Nanobody variants against a plasmid stabilization system protein

The target was a plasmid stabilization system protein from Methanomicrobiales.

Target sequence: MTFAVLFRQSAADFLHSLPEKSQRIITAKLAILRIDPYPGSGGDKERLNTDDTEVFRLHIGRTFTAIYLIHTDRNRVEITHLMTIEQAHKRYGRL

Starting nanobody sequence: EVQLVESGGGLVQPGGSLTLSCAASGSTLSIVYTAWYRQAPGKKRELVAGISFLGSTRYMDSVKGRFTISRDNAKNSVYLQMNSLRAEDTAVYYCAAISLTKELVLPLYWGQGTLVTVSS

Folding the sequences together gives this model.
């Protein structure tokens, strides 16, 4: 089973603001969400919330964090936020 | 556009080995992730192994220690070395690639598949 990956405009804008090397690194990690968007043994994916909307976090190396939703009824992953780990800590109080 | 061609499938005895190859052509520099999937008759297509453009790998549990995914950038190719083959490894094996585009679509490309049969 594979998922389409969609970006909210703010996440797309953040990604495009980075050097091309960083864009490739982040995208390679996000590509895994097309195949396996749920948390597993790797520890890089974490569910943030237990309501009806599945909200998740993906750590990308030691530098970036993505927040995403899984729309299982449509096989879609929506990247809602993309930021540095520093920005995530400032906004959410932890990485 | 990316095109993928698999090769290396065949008939092998239990305990034997095969090397599958996936040759990419077209816009190959855009590829950020390549994976091998397999589909046995009556089963869902399942991820077997994957490799990122930086060389990071992942494997399904049942093939860890037996299969090795690798890449050769000069040949635009990804390989799956399959050792200690078992009857349950019998399947059509597909190569898949995910590319980066400016539109952030992350298109997914598939090869035609190559049959691996493990039988006495």
């Amino acid at each position: 089973m594979t998922f389409a990956v969609l970006f909210r405009q703010s996440a797309a804008d953040f990604l495009h603001s980075l050097p091309e090397k960083s864009q490739r690194i982040i995208t390679a990690k996000l590509a895994i969400l097309r195949i396996d968007p749920y948390p597993g043994s790797g520890g890089d994916k974490e569910r943030l919330n237990t309501d009806d909307t599945e909200v998740f976090r993906l750590h990308i190396g030691r530098t970036f964090t993505a927040i995403y939703l899984i729309h299982t009824d449509r096989n879609r992953v929506e990247i809602t936020h993309l930021m540095t780990i520093e920005q995530a800590h400032k906004r959410y109080g932890r990485l | 556009e990316v095109q993928l061609v698999e090769s290396g499938g065949g008939l092998v005895q239990p305990g034997g080995s095969l090397t599958l190859s996936c040759a990419a052509s077209g816009s190959t520099l855009s590829i950020v992730y390549t994976a091998w999937y397999r589909q046995a008759p009556g089963k869902k297509r399942e991820l077997v192994a994957g490799i990122s453009f930086l060389g990071s790998t992942r494997y399904m549990d049942s093939v860890k220690g037996r299969f090795t995914i690798s890449r050769d950038n000069a040949k635009n190719s990804v390989y799956l070395q399959m050792n200690s083959l078992r009857a349950e490894d019998t399947a059509v094996y597909y190569c898949a690639a995910i590319s980066l585009t400016k539109e952030l679509v992350l298109p997914l490309y598939w090869g035609q598949g190559t049959l691996v049969t493990v039988s006495s």

All structures and binding outcomes were predicted by a computer model, and none was measured.

Round 1 introduced F53I in CDR2 and K102E in CDR3 (numbered sequentially along the chain), and the result was a decline in predicted binding. The mutations replaced an aromatic ring with a branched aliphatic group and reversed a charge. Neither the starting design nor the variant could be placed reliably on the target, so no contact explained the decline. The starting design remained the running best.

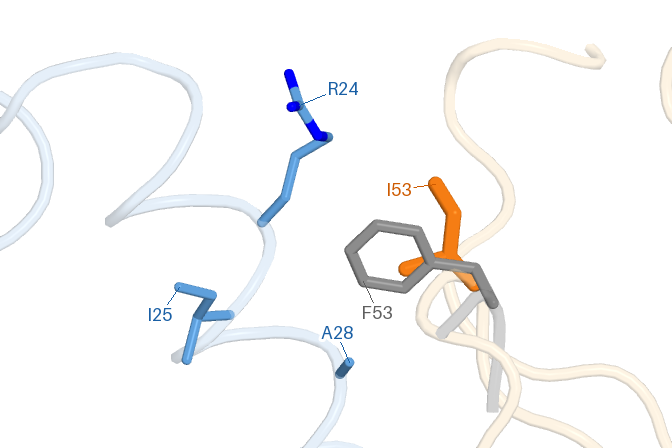
F53I is shown beside target Arg24, Ile25 and Ala28, with the old side chain in gray, the new one in orange and target residues in blue. The close-ups each come from a single predicted structure, whose polar contacts are dashed; the discussion ignores those that don't recur across predictions.

For F53G and L54I in round 2, the direction of predicted binding was downward. Glycine removed the side chain at binder position 53 and would be expected to loosen CDR2, while isoleucine moved the neighboring branch point closer to the backbone. The binding mode stayed unresolved, leaving lost hydrophobic surface as only a possible cause.

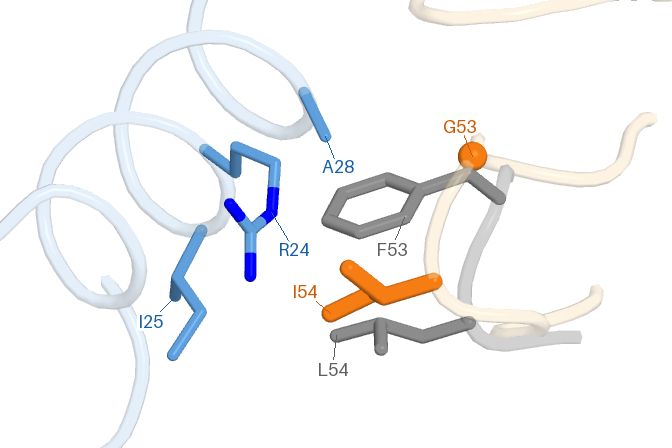
F53G and L54I are shown with target Arg24, Ile25 and Ala28.

For the binder carrying F53Y and I98W in round 3, modelled association was disfavored relative to the running best. Both side chains grew, by a hydroxyl in CDR2 and by a change to a bulky indole in CDR3. Without a dependable complex, it was unclear whether either crowded the target.

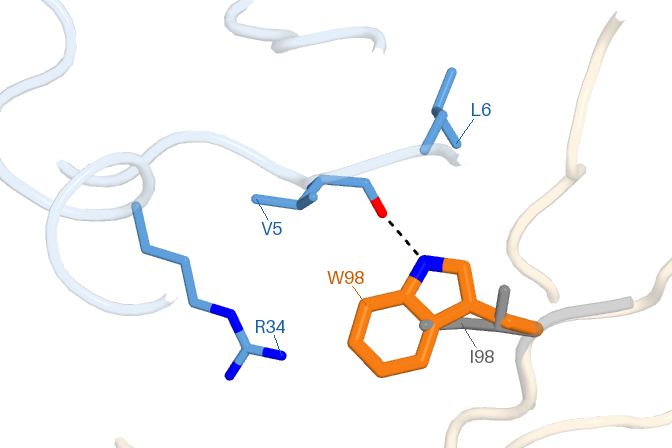
I98W is shown with target Val5, Leu6 and Arg34, with the old binder overlaid on the new pose.

Under the L100V and L104G variant of round 4, interaction with the target was predicted to be disfavored. Both mutations took hydrophobic bulk out of CDR3, and the glycine allowed more backbone freedom. The binder's placement was still uncertain, and the two effects could not be separated.

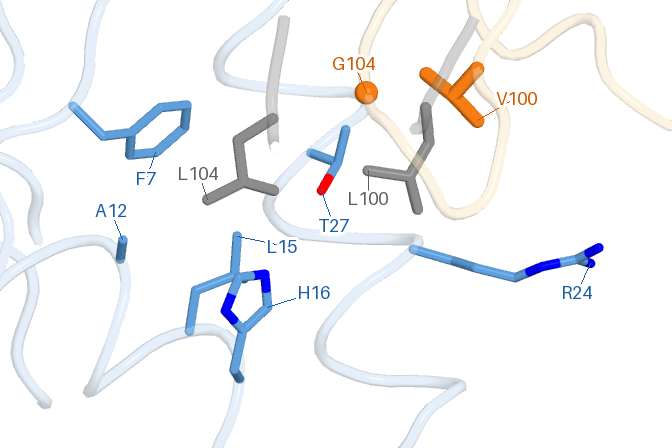
L100V and L104G are shown with target Phe7, Ala12, Leu15, His16, Arg24 and Thr27.

Introducing Y33L and P107E in round 5 gave essentially no shift in predicted binding. CDR1 exchanged an aromatic residue for an aliphatic one, and CDR3 exchanged a rigid proline for an acid. A tie between two poorly located binders said little about what these positions tolerated, and the pair was not kept.

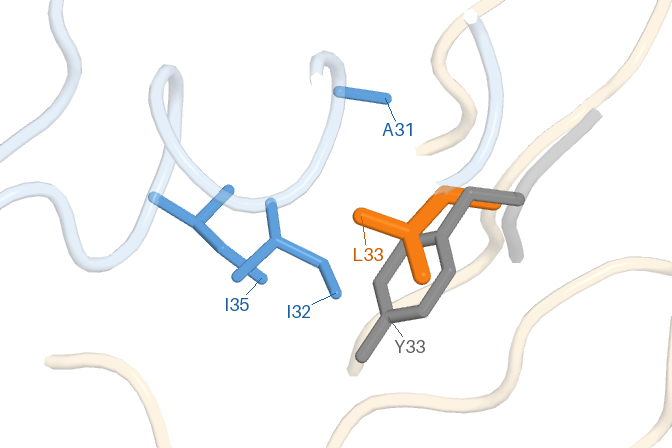
Y33L is shown beside target Ala31, Ile32 and Ile35.

With L104I and L106E in round 6, predicted binding moved downward. The first CDR3 mutation kept the side chain's size and hydrophobicity, whereas the second put a charge in place of a leucine. Burying a carboxylate would be costly, but the structures were too uncertain to show that this had happened.

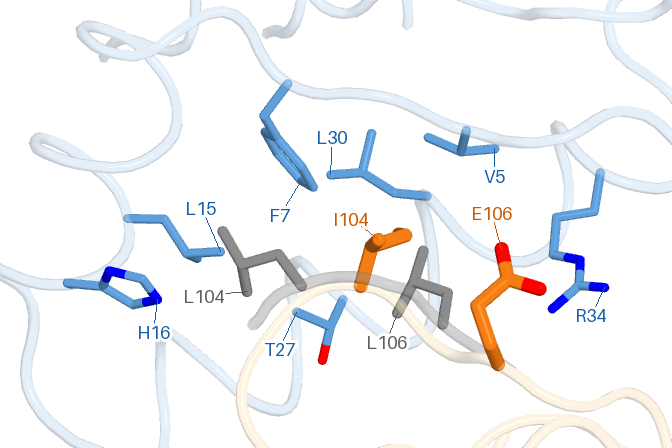
L104I and L106E are shown with target Val5, Phe7, Leu15, His16, Thr27, Leu30 and Arg34.

For the round 7 binder, carrying I31F and F53L, computed association was less favorable than for the running best. CDR1 gained an aromatic ring while CDR2 lost one, again without interpretable contacts. Isoleucine, glycine, tyrosine and leucine at position 53 had now each accompanied a decline, suggesting a preference for phenylalanine, although each came with a second mutation.

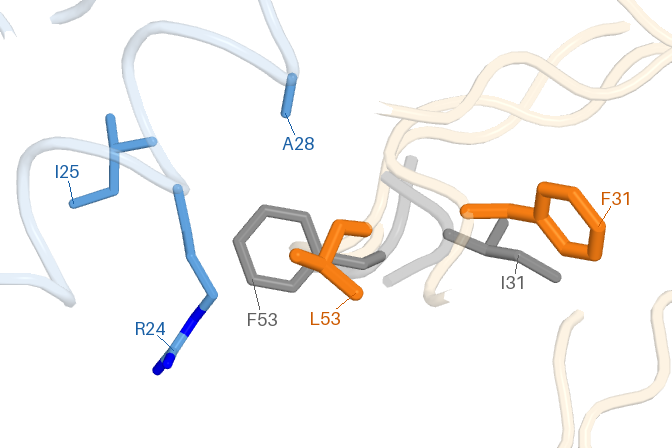
I31F and F53L are shown with target Arg24, Ile25 and Ala28.

Under V32H and K102Y in round 8, the interaction was expected to weaken. A small hydrophobic residue in CDR1 became a larger, polar imidazole, and a lysine in CDR3 became an uncharged aromatic. The model offered no settled arrangement from which to draw a reason.

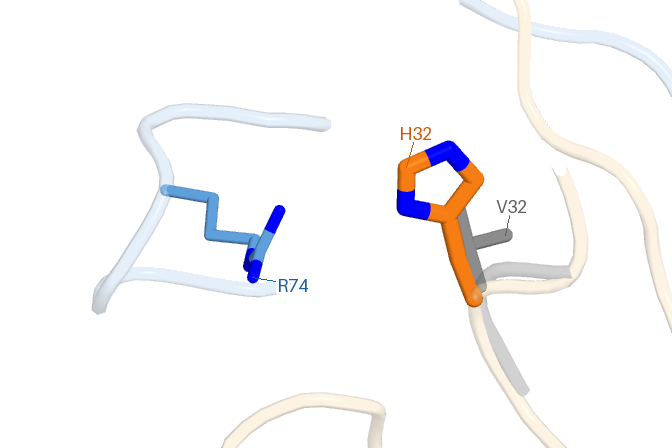
V32H is shown with target Arg74, with the old binder superimposed on the new pose.

Round 9 introduced L29Y and P107D, which brought a drop in predicted binding. The mutations enlarged a CDR1 side chain and replaced the CDR3 proline with a short acid. No trustworthy contacts accounted for the drop, and the starting design was still the running best.

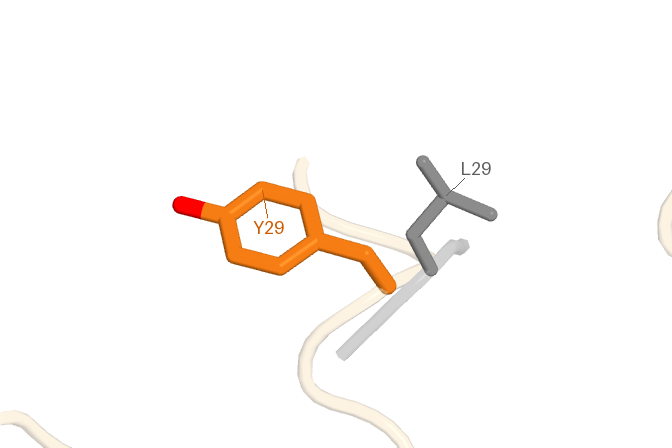
L29Y is shown with no target residue near enough to be drawn.

For E103G and L104G in round 10, the direction of predicted binding was upward, and the variant became the running best. The previously unplaced binder now took a defined position. Its Gly104 formed a main-chain hydrogen bond with the backbone of Phe7, on a target strand, while Gly103 made no consistent contact.

Because L104G had also been part of the decline in round 4, the difference lay in removing Glu103, retaining Leu100, or both. One plausible inference was that glycine at 103 let CDR3 turn and align with the target strand.

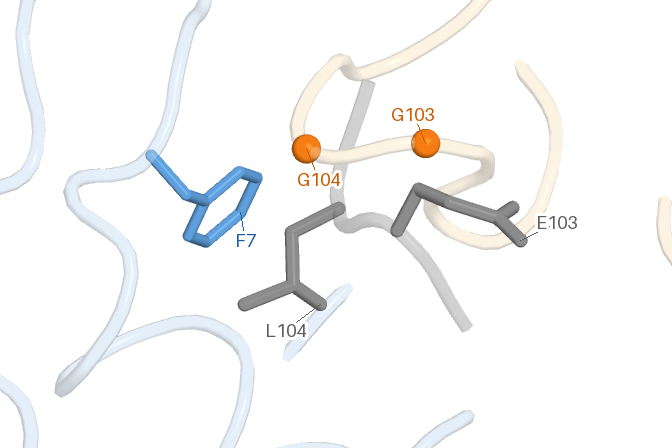
E103G and L104G are shown with target Phe7, with the old binder overlaid on the new pose.

For the binder carrying I98D and G104L in round 11, modelled association was strongly disfavored relative to the running best. Binder Ile98 had rested against Ala31 and Arg34 on a target helix, and Gly104 had bonded to the backbone of target Phe7. The variant no longer had a reliable placement. Aspartate probably could not replace the nonpolar packing of isoleucine, even with an arginine nearby, although the restored leucine may also have contributed.

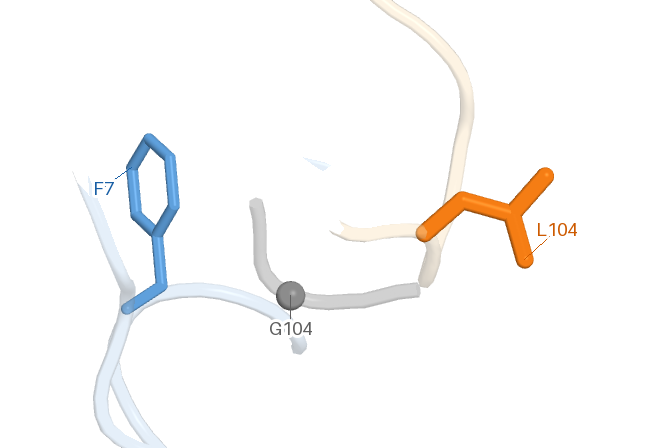
G104L is shown with target Phe7, with the variant overlaid on the earlier design's pose.

Under the S30I and L106F variant of round 12, the interaction was predicted to be far weaker. Ser30 in CDR1 had only grazed target Arg24. Binder Leu106, by contrast, had nestled among target Val5, Leu30, Ala31 and Arg34, pairing its main chain with that of Val5 and making a backbone hydrogen bond to Arg34. No well-defined complex remained after the mutations. A phenyl ring may have fitted poorly between the target's strand and helix, though its effect was not isolated.

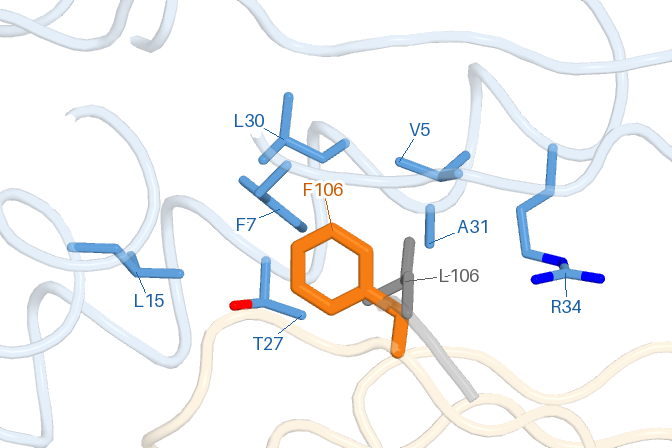
L106F is shown with target residues including Val5, Phe7, Leu30 and Arg34, with the variant superimposed on the earlier design's pose.

Introducing L29S and V105E in round 13 improved predicted binding, and both were carried forward. In CDR1, Ser29 kept the backbone hydrogen bond to target Arg24 that leucine had made. In CDR3, Glu105 lay against target Leu6 as valine had, and the adjacent Leu106 gained a contact with target Thr27.

Since the mutated positions kept the same partners, their contacts did not explain the gain. They did suggest why polar residues were tolerated: a backbone bond needs no particular side chain, and glutamate can pack through its methylene groups while leaving its charge exposed.

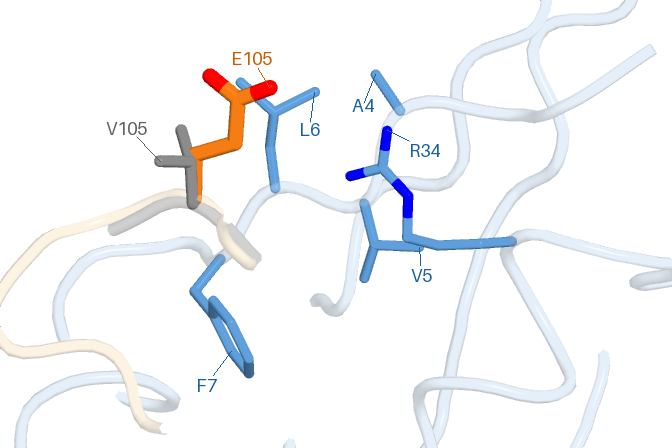
V105E is shown with target Ala4, Val5, Leu6, Phe7 and Arg34.

With V32T and G103Q in round 14, predicted binding turned sharply downward. Binder Val32 had sat against Arg24, Thr27 and Ala28 on the target helix, and Gly103 had lightly brushed target Ala12 and His16. The variant could not be positioned with confidence. Threonine is similar to valine in shape but may have put a hydroxyl into a close nonpolar contact, while glutamine may have restricted or crowded the CDR3 turn. Either could have accounted for the loss.

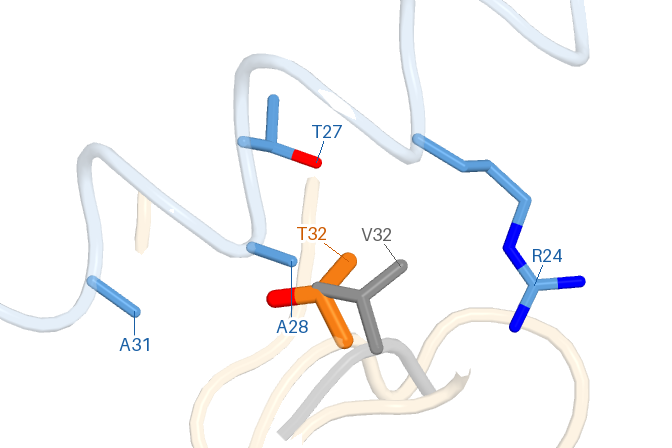
V32T is shown with target Arg24, Thr27, Ala28 and Ala31.

For the round 15 binder, carrying V32I and L106Q, computed association was much less favorable than for the running best. Binder Leu106 had contacted target Val5, Phe7, Thr27, Leu30 and Arg34, and Val32 had fitted against the helix around Thr27 and Ala28. With the mutations, the binding mode became uncertain. A polar amide was probably ill suited to the largely hydrophobic site of Leu106, although the extra carbon at position 32 may also have interfered.

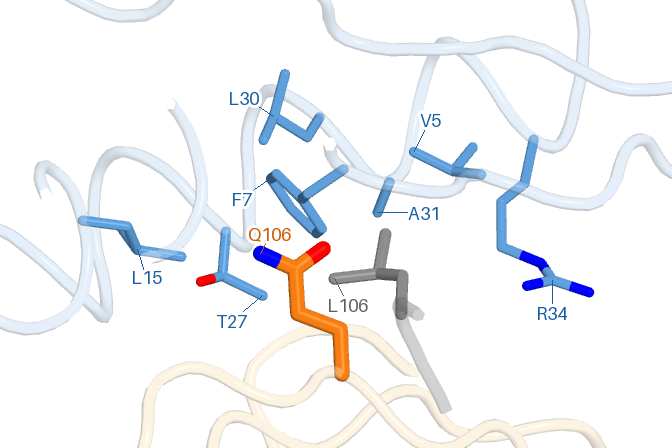
L106Q is shown with target residues including Val5, Phe7, Thr27 and Leu30, with the variant overlaid on the earlier design's pose.

Under L100Q and G104V in round 16, interaction with the target was predicted to be favored, and this variant became the running best. Binder Leu100 had leaned on target Gln23 and Arg24, whereas Gln100 met Arg24 and Thr27, a polar stretch of helix that plausibly suited an amide. Val104 preserved the main-chain bond to target Phe7, showing that this bond did not require glycine.

Elsewhere, binder Leu108 gained contact with target Thr2, while Val32 lost its packing against target Arg24 and Leu106 lost that against target Thr27. Valine's preference for extended backbones may have steadied the strand pairing, but the gain could not be assigned to either mutation alone.

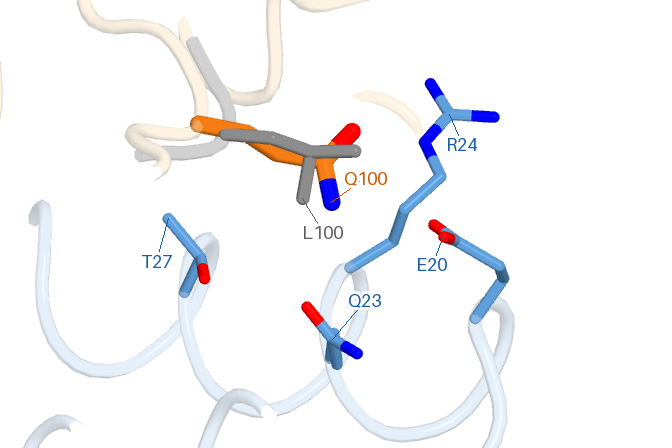
L100Q is shown with target Glu20, Gln23, Arg24 and Thr27.

Round 17 introduced R58E and L106A, and the result was a large decline in predicted binding. Arg58 in CDR2 had been close to the similarly charged target Lys45, so glutamate could in principle have relieved a repulsion. Alanine, however, removed most of the side chain with which Leu106 had engaged target Val5, Phe7 and Leu30. The variant had no dependable placement and was not kept. Lost hydrophobic packing seemed the likelier cause, and the effect of the charge reversal alone remained unknown.

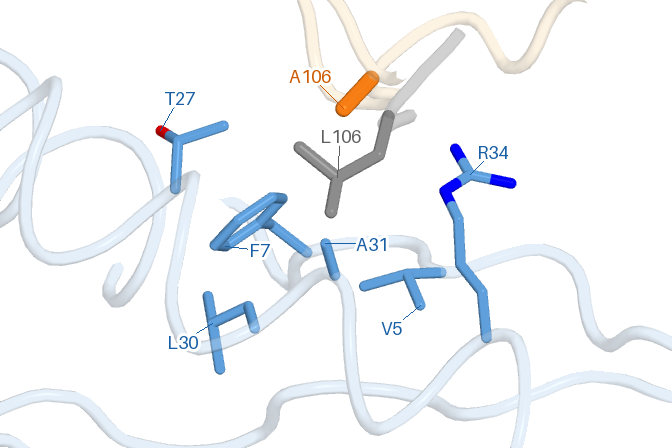
L106A is shown with target Val5, Phe7, Thr27, Leu30, Ala31 and Arg34.

The best design overall was the round 16 variant, which differed from the start by L29S, L100Q, E103G, L104V and V105E. It ranked far above the starting design in predicted binding, and its interface was modelled with confidence.

Final nanobody sequence: EVQLVESGGGLVQPGGSLTLSCAASGSTSSIVYTAWYRQAPGKKRELVAGISFLGSTRYMDSVKGRFTISRDNAKNSVYLQMNSLRAEDTAVYYCAAISQTKGVELPLYWGQGTLVTVSS

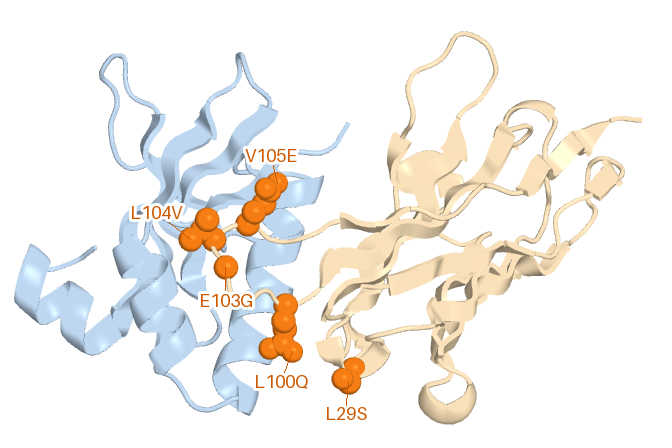
The whole final complex is shown with the target in pale blue, the binder in pale orange and the side chains that differ from the start as orange spheres.

The predictions favored a binder that paired CDR3 with the target's N-terminal strand while covering the neighboring helix. Along the strand, binder Val104 and Leu106 bonded to the backbones of target Phe7 and Val5, with Glu105 lying against target Leu6. The Leu106 side chain reached target Val5, Phe7 and Leu30. Binder Tyr37 and Leu108 extended the interface to target Thr2, and framework Arg45 paired its backbone with target Met1.

On the helix, the favored side chains were mostly hydrophobic or aromatic. Binder Val32 covered target Thr27 and Ala28; Tyr33 covered Ala31, Ile32 and Ile35; Phe53 covered Arg24, Ile25 and Ala28; and Ile98 covered Ala31 and Arg34. The polar binder Gln100 lay against target Arg24 and Thr27, and binder Ile31 and Thr101 added backbone hydrogen bonds to target Arg24 and His16, respectively.

All mutations came in pairs, so preferences at single binder positions remained inferences. The most consistent was for a medium-sized aliphatic residue, leucine, at 106, where charged, polar, aromatic and small replacements all accompanied declines. The predictions also favored phenylalanine at 53, valine at 32, isoleucine at 98 and glycine at 103, the last combined with glycine or valine at 104. They argued against larger or more polar residues at 32, an acid or a bulky ring at 98, and a long polar side chain at 103.